A proline, set on a β-strand between a lysine and a phenylalanine, was the most distinctive residue of the site examined on multiubiquitin from Nitrosopumilales. An antibody Fv was mutated stepwise against this target, and each variant was compared with the best design up to that point, termed the parent sequence. All structures and effects on binding came from computation rather than experiment.

The target sequence was: MPDQSIPINILVNNKPFKAPKNPMTGREIKELADAPLNYLLVFVVKDPDPVAGGDDKIINDNDSIELKSGMRFRVVNPATFGW

The starting Fv was: VH: QVQLVQSGAEVKKPGASVKVSCKASGYTFTFRWIGWFRQAPGQGLEWIGDIDSGNGETNYNEIFKGKATMTADTSTNTAYMELSSLRSEDTAVYYCSRDLTFTIFDYWGQGTLVTVSS VL: DIQMTQRPDSLSASVGDRVTMSCKSSQSLYDSDFDKNLVTWYQQKPGQPPKLLIYWASLRDSGVPDRFSGSGSGTDFTFTISSLQPEDIATYYCQNSYESPVTFGQGTKVEIK

Backbone model:
Amino acid sequence: MPDQSIPINILVNNKPFKAPKNPMTGREIKELADAPLNYLLVFVVKDPDPVAGGDDKIINDNDSIELKSGMRFRVVNPATFGW
Amino acid sequence: QVQLVQSGAEVKKPGASVKVSCKASGYTFTFRWIGWFRQAPGQGLEWIGDIDSGNGETNYNEIFKGKATMTADTSTNTAYMELSSLRSEDTAVYYCSRDLTFTIFDYWGQGTLVTVSS
Amino acid sequence: DIQMTQRPDSLSASVGDRVTMSCKSSQSLYDSDFDKNLVTWYQQKPGQPPKLLIYWASLRDSGVPDRFSGSGSGTDFTFTISSLQPEDIATYYCQNSYESPVTFGQGTKVEIK
């Protein structure tokens, strides 16, 4: 039996969004969040190893992302990114 | 900018039907659910149901099953809610609203007054 | 169904006052996956549609002034206006965003003395 009823919920700039499809591209995630398309989409990686580091990942507009509930994204102005 | 524009006020007799429209603009219509709400004069808000604008999937409040029918037209970015077998108790303002996620309704239509009188 | 109960039904306060109202749910609205309480607050002025102010108990919607805040957990939630302004005359509603059916509190009407 297909399990088609499980919702996938993500956070973009701390606002919750129900994913309308899965996978989604970076462009589609920005559209879902009503974000300017010229902003950068960043996947916030939770990594407890500060020495090895888990870096936040820039998601390009055409990158396809398999979504899971609880994933966190930031949409940032590229002029201020990297601070 | 996100807008939801509803059809105009209606006056109906008991037993008639009414279909309220909600035209969306300023966002990707198929990415969001639309919720429908009722507010009788001087009363609080009541959820009728919601519809996935992309695929037409619906959730109805049990008390509106058989009474309300929600549809969406992706070619016109318009959601509809039809009420059948109207009674005087159905006199209310009807709202559509965009579901951000998990029934957080962030943009609302202006409301449509439906008056049911004999 | 989750029942939402607001108190008080109405209140009257002066400009500049701190205003507080409560919303109690008949069961917990805590979502462990998000570590958030799924309660939403709306402002409704006469003749207007509701306006989203607060979601997930404490998060302000974009453009909502800082004087509006929410707090609480489990079944007990509070909405606060830190310094009441004349334009804040409205009825305020809490809403269950946790499960279907969507349910609202009966509203708290705020007036200026």

Numbering ran sequentially along each chain and followed no antibody scheme. Antibody residues are marked VH or VL, and unmarked residues belong to the target. The starting Fv could not be placed reliably on the target.

VH p.Thr101Arg ranked lower than the starting sequence. It put a long, cationic side chain in place of a small polar one in CDR-H3, but neither version had a dependable pose from which to read a cause.

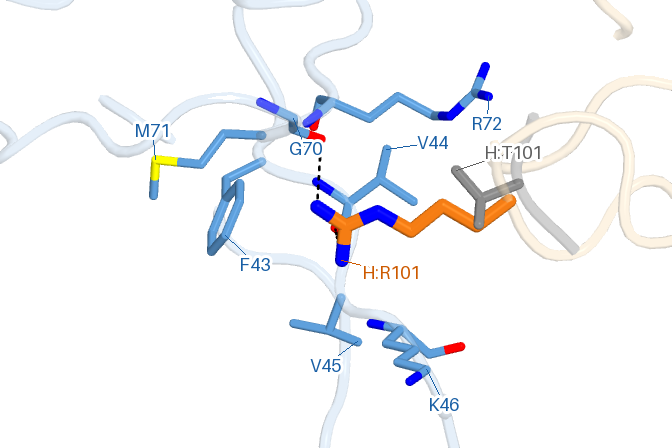
VH p.Thr101Arg near target Phe43, Lys46 and Arg72, with the old binder laid onto the new pose (old side chain gray, new orange, target blue). These views use one predicted model apiece and draw its polar contacts as dashes; a bond that most other predictions lack is treated as absent in the text.

VH p.Leu100Trp/VL p.Phe34Gln gave a predicted loss. CDR-H3 gained a bulky indole while CDR-L1 exchanged an aromatic ring for an amide. The binding mode stayed uncertain, and the two effects could not be separated.

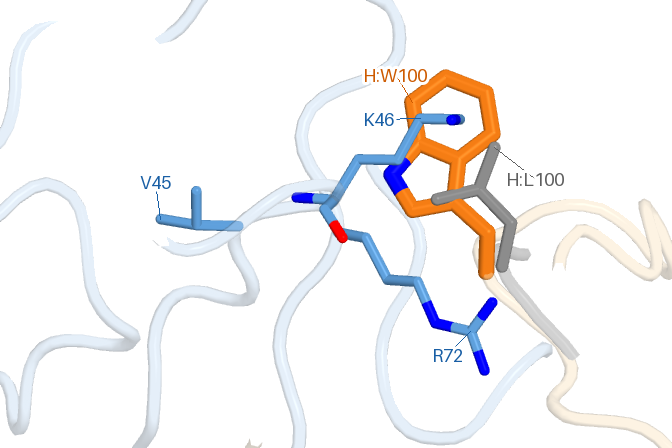
VH p.Leu100Trp near target Val45, Lys46 and Arg72, with the old binder laid onto the new pose.

With VH p.Arg32Trp/p.Phe102Tyr, computed binding went down. The pair removed a positive charge from CDR-H1 and added a hydroxyl to a CDR-H3 ring, without producing a credible interface.

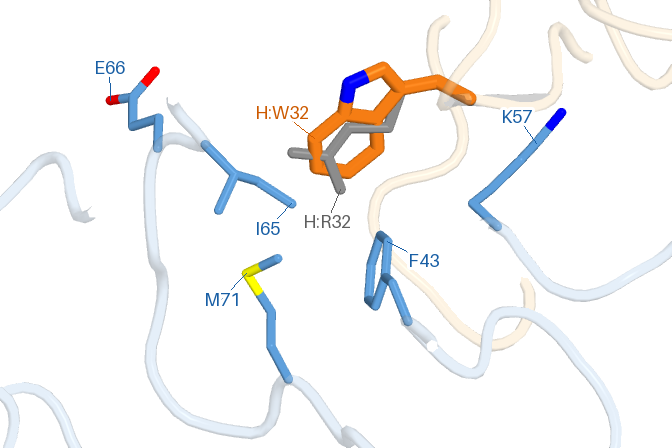
VH p.Arg32Trp near target Phe43, Lys57 and Ile65, with the old binder laid onto the new pose.

Predicted affinity decreased with VL p.Trp56Tyr. This CDR-L2 position stayed aromatic but became smaller and more polar. The model was too uncertain to show why that mattered.

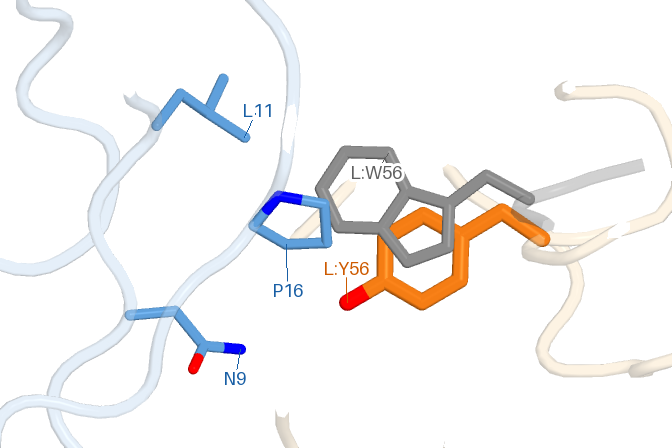
VL p.Trp56Tyr with target Asn9, Leu11 and Pro16.

VL p.Tyr55Met weakened predicted binding. A flexible thioether replaced the ring and hydroxyl of this framework residue beside CDR-L2, and the placement of the Fv remained unresolved.

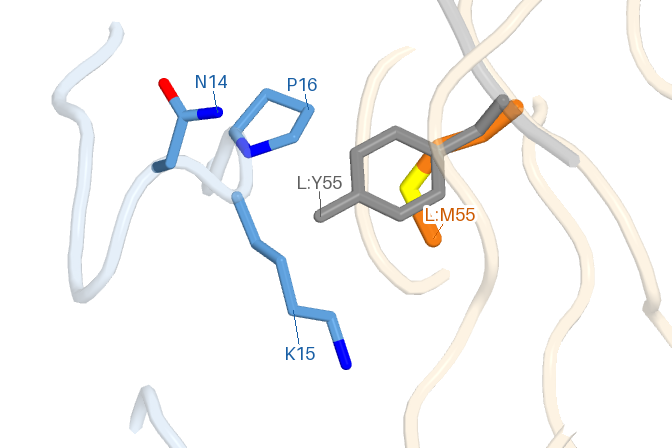
VL p.Tyr55Met with target Asn14, Lys15 and Pro16.

VH p.Phe31Asn/VL p.Tyr55Glu ranked lower. Aromatic residues in CDR-H1 and the VL framework became polar and acidic, respectively, but no trustworthy contacts were available to explain the loss.

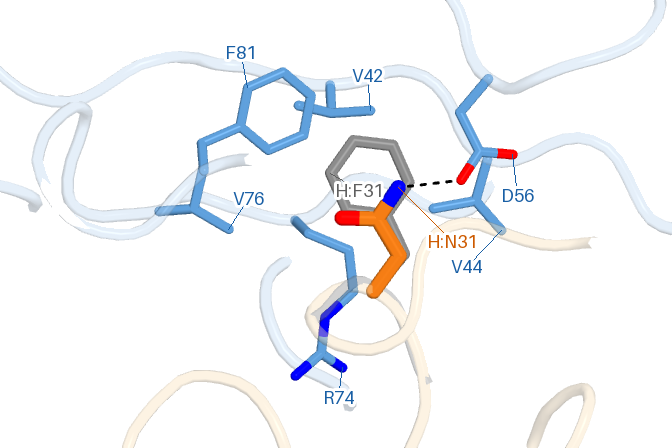
VH p.Phe31Asn near target Val42, Arg74 and Phe81, with the old binder laid onto the new pose.

VH p.Leu100Tyr produced a predicted loss, so the starting Fv remained the parent sequence. An aromatic ring in place of the aliphatic CDR-H3 side chain left the pose unsettled.

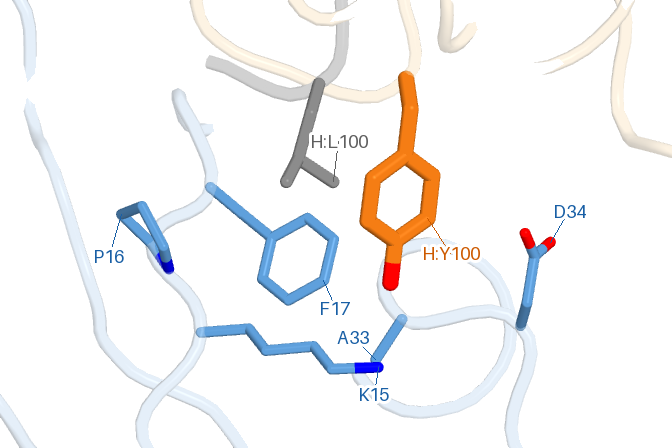
VH p.Leu100Tyr with target Lys15, Pro16, Phe17, Ala33 and Asp34.

VH p.Phe102Thr ranked higher and became the parent sequence. The Fv now adopted a well-defined pose, although VH Thr102, in CDR-H3, made no consistent contact with the target. The benefit may therefore have been indirect, with removal of a bulky ring allowing the loop to settle against the site.

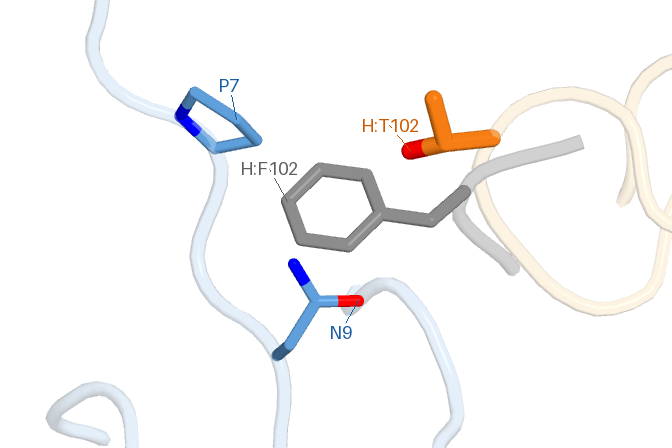
VH p.Phe102Thr with target Pro7 and Asn9.

On this new background, VH p.Arg32Tyr caused a large predicted loss. The CDR-H1 arginine had rested against Phe17, hydrogen-bonded to the backbone of Leu32 and formed a salt bridge with Asp34. With tyrosine the pose became unreliable, probably because a neutral ring could not reproduce the charge pairing and hydrogen-bond geometry of a guanidinium group.

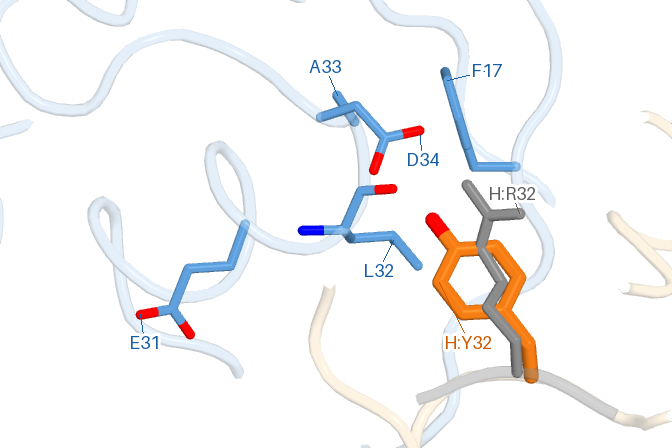
VH p.Arg32Tyr laid onto the earlier pose, with target Phe17, Leu32 and Asp34.

Computed binding went down sharply with VH p.Phe31Asn, now tested alone. The phenylalanine had lain across Pro20, Met24, Glu28 and Leu32, a largely nonpolar patch where loops met a helix. A small amide was presumably unable to cover that surface, and the variant had no clear binding mode.

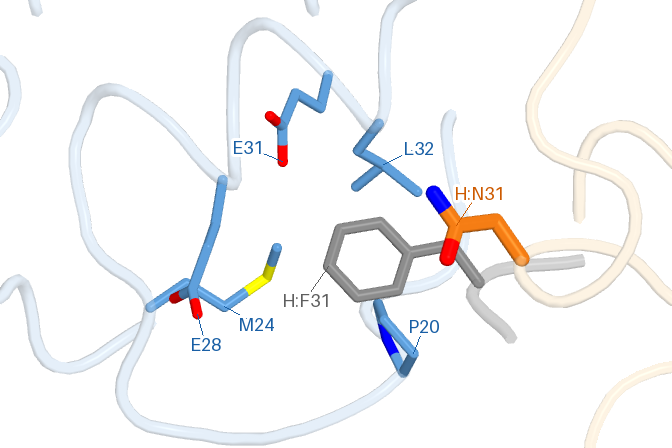
VH p.Phe31Asn with target Pro20, Met24, Glu28 and Leu32.

VL p.Asp33Glu increased predicted affinity and was carried forward. The CDR-L1 aspartate had made no stable contact, whereas glutamate hydrogen-bonded to Ser69, suggesting that an extra methylene brought the same charge within reach. Packing between VH Thr101 and Lys18 was lost at the same time.

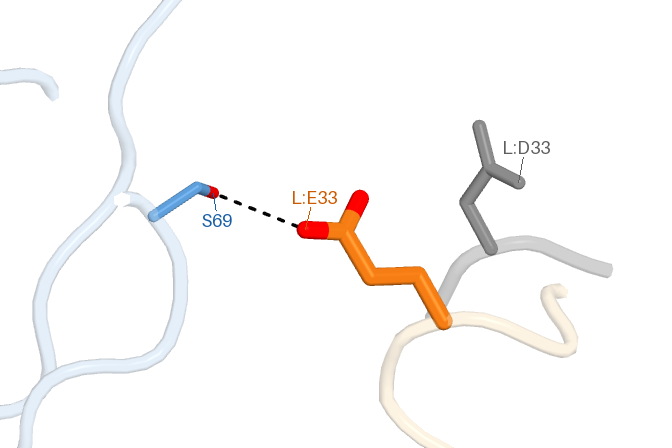
VL p.Asp33Glu with target Ser69.

VH p.Thr30Val ranked far lower than the parent sequence. The CDR-H1 threonine had only grazed Pro20, and valine, similar in shape but lacking the hydroxyl, made no persistent contact. Elsewhere, VH Arg32 gained packing against Leu32 and VH Thr101 against Lys18. These contacts did not account for so large a loss.

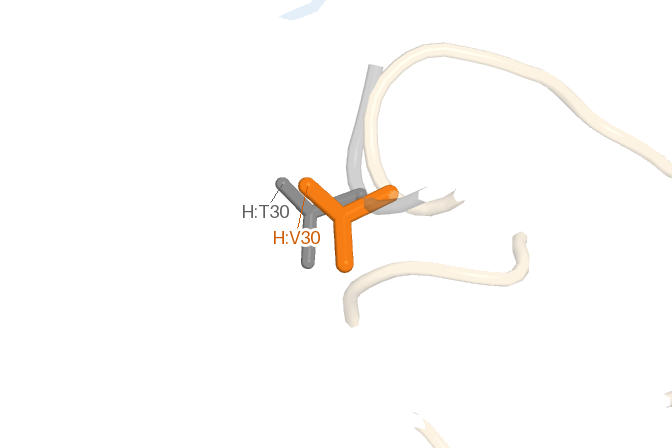
VH p.Thr30Val, with no target residue close enough to be drawn.

Predicted binding was much weaker with VH p.Arg98Thr. This arginine, at the base of CDR-H3, had joined VH Arg32 in pairing with Asp34. Threonine offered neither the length nor the charge for a salt bridge, and the Fv no longer docked convincingly, which suggested that VH Arg32 alone was insufficient there.

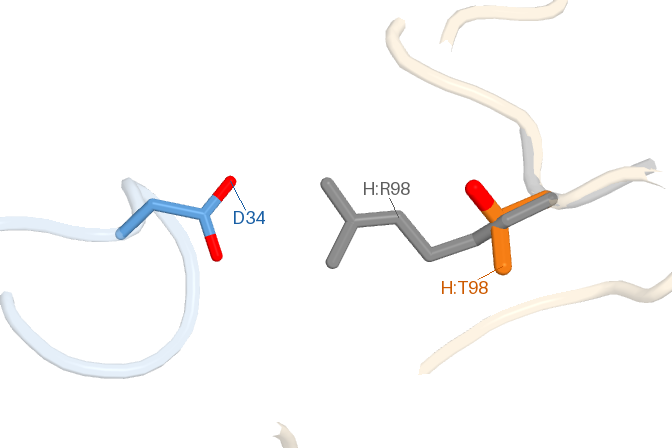
VH p.Arg98Thr laid onto the earlier pose, with target Asp34.

VL p.Glu33Gly greatly decreased predicted affinity. The side chain that had bonded to Ser69 was gone, and the pose became uncertain. Because aspartate had supported a defined pose without that bond, the loss of negative charge or added flexibility in CDR-L1 probably contributed.

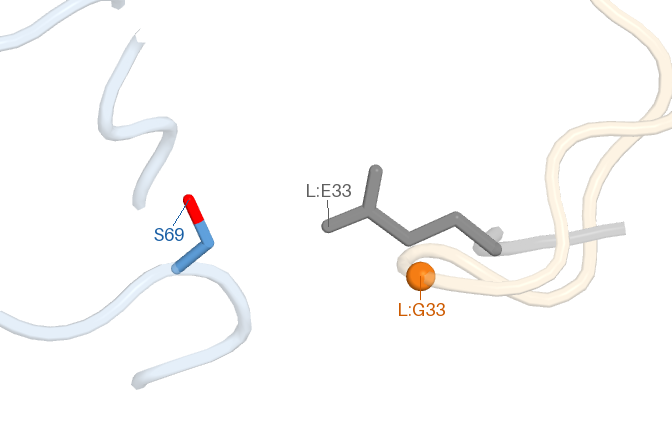
VL p.Glu33Gly with target Ser69.

VH p.Leu100Tyr, repeated on the current parent sequence, gave a large predicted loss. Leucine had fitted against Lys15, Pro16 and Phe17, whereas the tyrosine variant could not be positioned with confidence. The longer, rigid side chain may have been too bulky for the space between CDR-H3 and the strand.

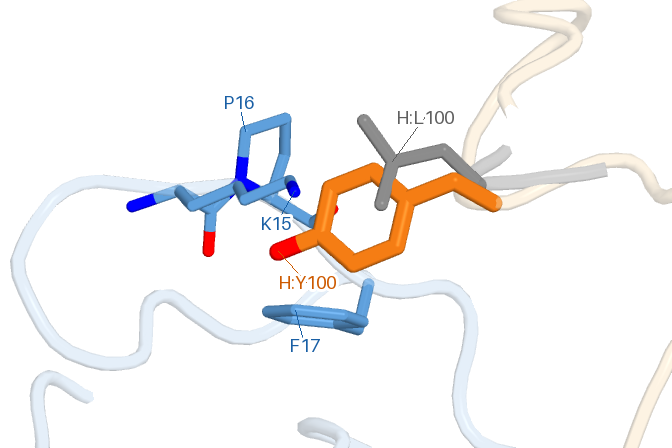
VH p.Leu100Tyr laid onto the earlier pose, with target Lys15, Pro16 and Phe17.

With VL p.Phe34Asp, computed binding fell steeply. The phenyl ring had covered Asn9, Leu11 and Gly70, but aspartate found no lasting partner, and the neighbouring bond from VL Glu33 to Ser69 also disappeared. The ring thus seemed both to bury surface and to hold CDR-L1 in place, roles poorly suited to a small carboxylate.

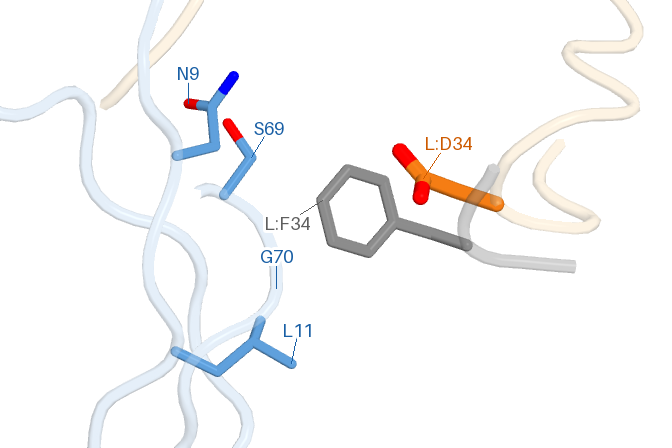
VL p.Phe34Asp with target Asn9, Leu11, Ser69 and Gly70.

VH p.Leu100Thr/p.Thr101Asn yielded a predicted gain, and both mutations entered the parent sequence. Previously, VH Leu100 had lain along Lys15 to Phe17 and VH Thr101 against Pro16. VH Thr100 kept the Phe17 contact, hydrogen-bonded to the Pro16 backbone and formed a main-chain to main-chain bond with Lys18. VH Asn101 leaned on Lys18 and bonded to its backbone. In addition, VH Thr102 now met Pro16 and Phe17, and VH Thr28 hydrogen-bonded to Glu31. Compact polar residues appeared to let the loop satisfy the strand's exposed peptide groups, although neither mutation could be credited separately.

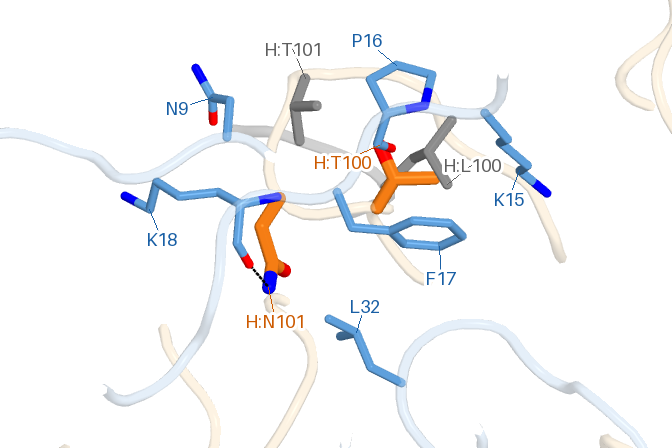
VH p.Leu100Thr/p.Thr101Asn with target Lys15, Pro16, Phe17 and Lys18.

VL p.Ser100Asp left predicted binding essentially unchanged and was not retained. Neither residue at this CDR-L3 position engaged the target consistently. The bond from VH Thr100 to the Pro16 backbone was lost without evident cost, hinting that it was not decisive by itself.

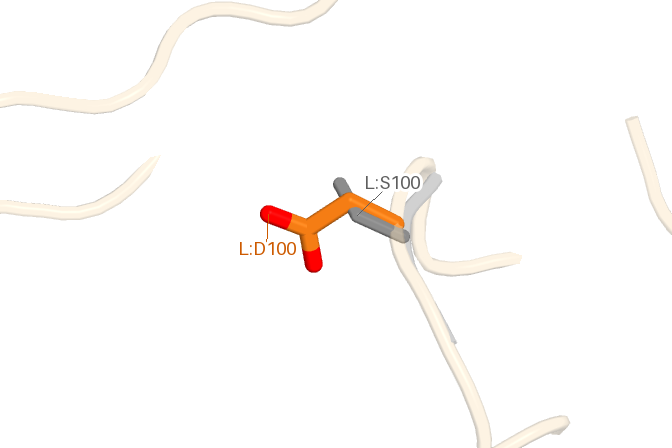
VL p.Ser100Asp, with no target residue close enough to be drawn.

The best design overall combined VH p.Leu100Thr/p.Thr101Asn/p.Phe102Thr with VL p.Asp33Glu. It ranked far higher than the starting Fv, and its interface was modelled with confidence.

Its sequence was: VH: QVQLVQSGAEVKKPGASVKVSCKASGYTFTFRWIGWFRQAPGQGLEWIGDIDSGNGETNYNEIFKGKATMTADTSTNTAYMELSSLRSEDTAVYYCSRDTNTTIFDYWGQGTLVTVSS VL: DIQMTQRPDSLSASVGDRVTMSCKSSQSLYDSEFDKNLVTWYQQKPGQPPKLLIYWASLRDSGVPDRFSGSGSGTDFTFTISSLQPEDIATYYCQNSYESPVTFGQGTKVEIK

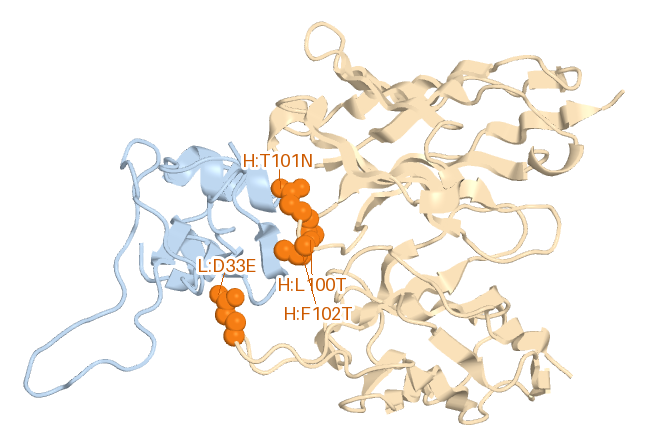
The final complex, with the target pale blue, the binder pale orange and side chains that differ from the start as orange spheres.

Taken together, the predictions favoured a compact, polar CDR-H3 along the Pro16 to Lys18 strand, with threonine, asparagine and threonine at VH 100 to 102. Aromatic residues were preferred on the flanks, with VH Phe31 over the patch around Met24 and Leu32, and VL Phe34 over Asn9, Leu11 and Gly70. Asp34 was best served by arginines at both VH 32 and VH 98, and Ser69 by the reach of glutamate at VL 33.

In the final model, VL Tyr55 lay along Asn14 to Pro16 and VL Trp56 against Leu11 and Pro16, although their unfavourable replacements were tested only before a pose had emerged. VH Ile104 also touched Pro16, and VH Asp106 and VL Asp61 formed salt bridges with Lys15, but these positions were never varied. The changes to avoid, according to the predictions, were aromatic bulk at VH 100 or VH 102, loss of either arginine, small polar or charged substitutes for the flanking phenylalanines, glycine at VL 33 and, for reasons that remained unclear, valine at VH 30.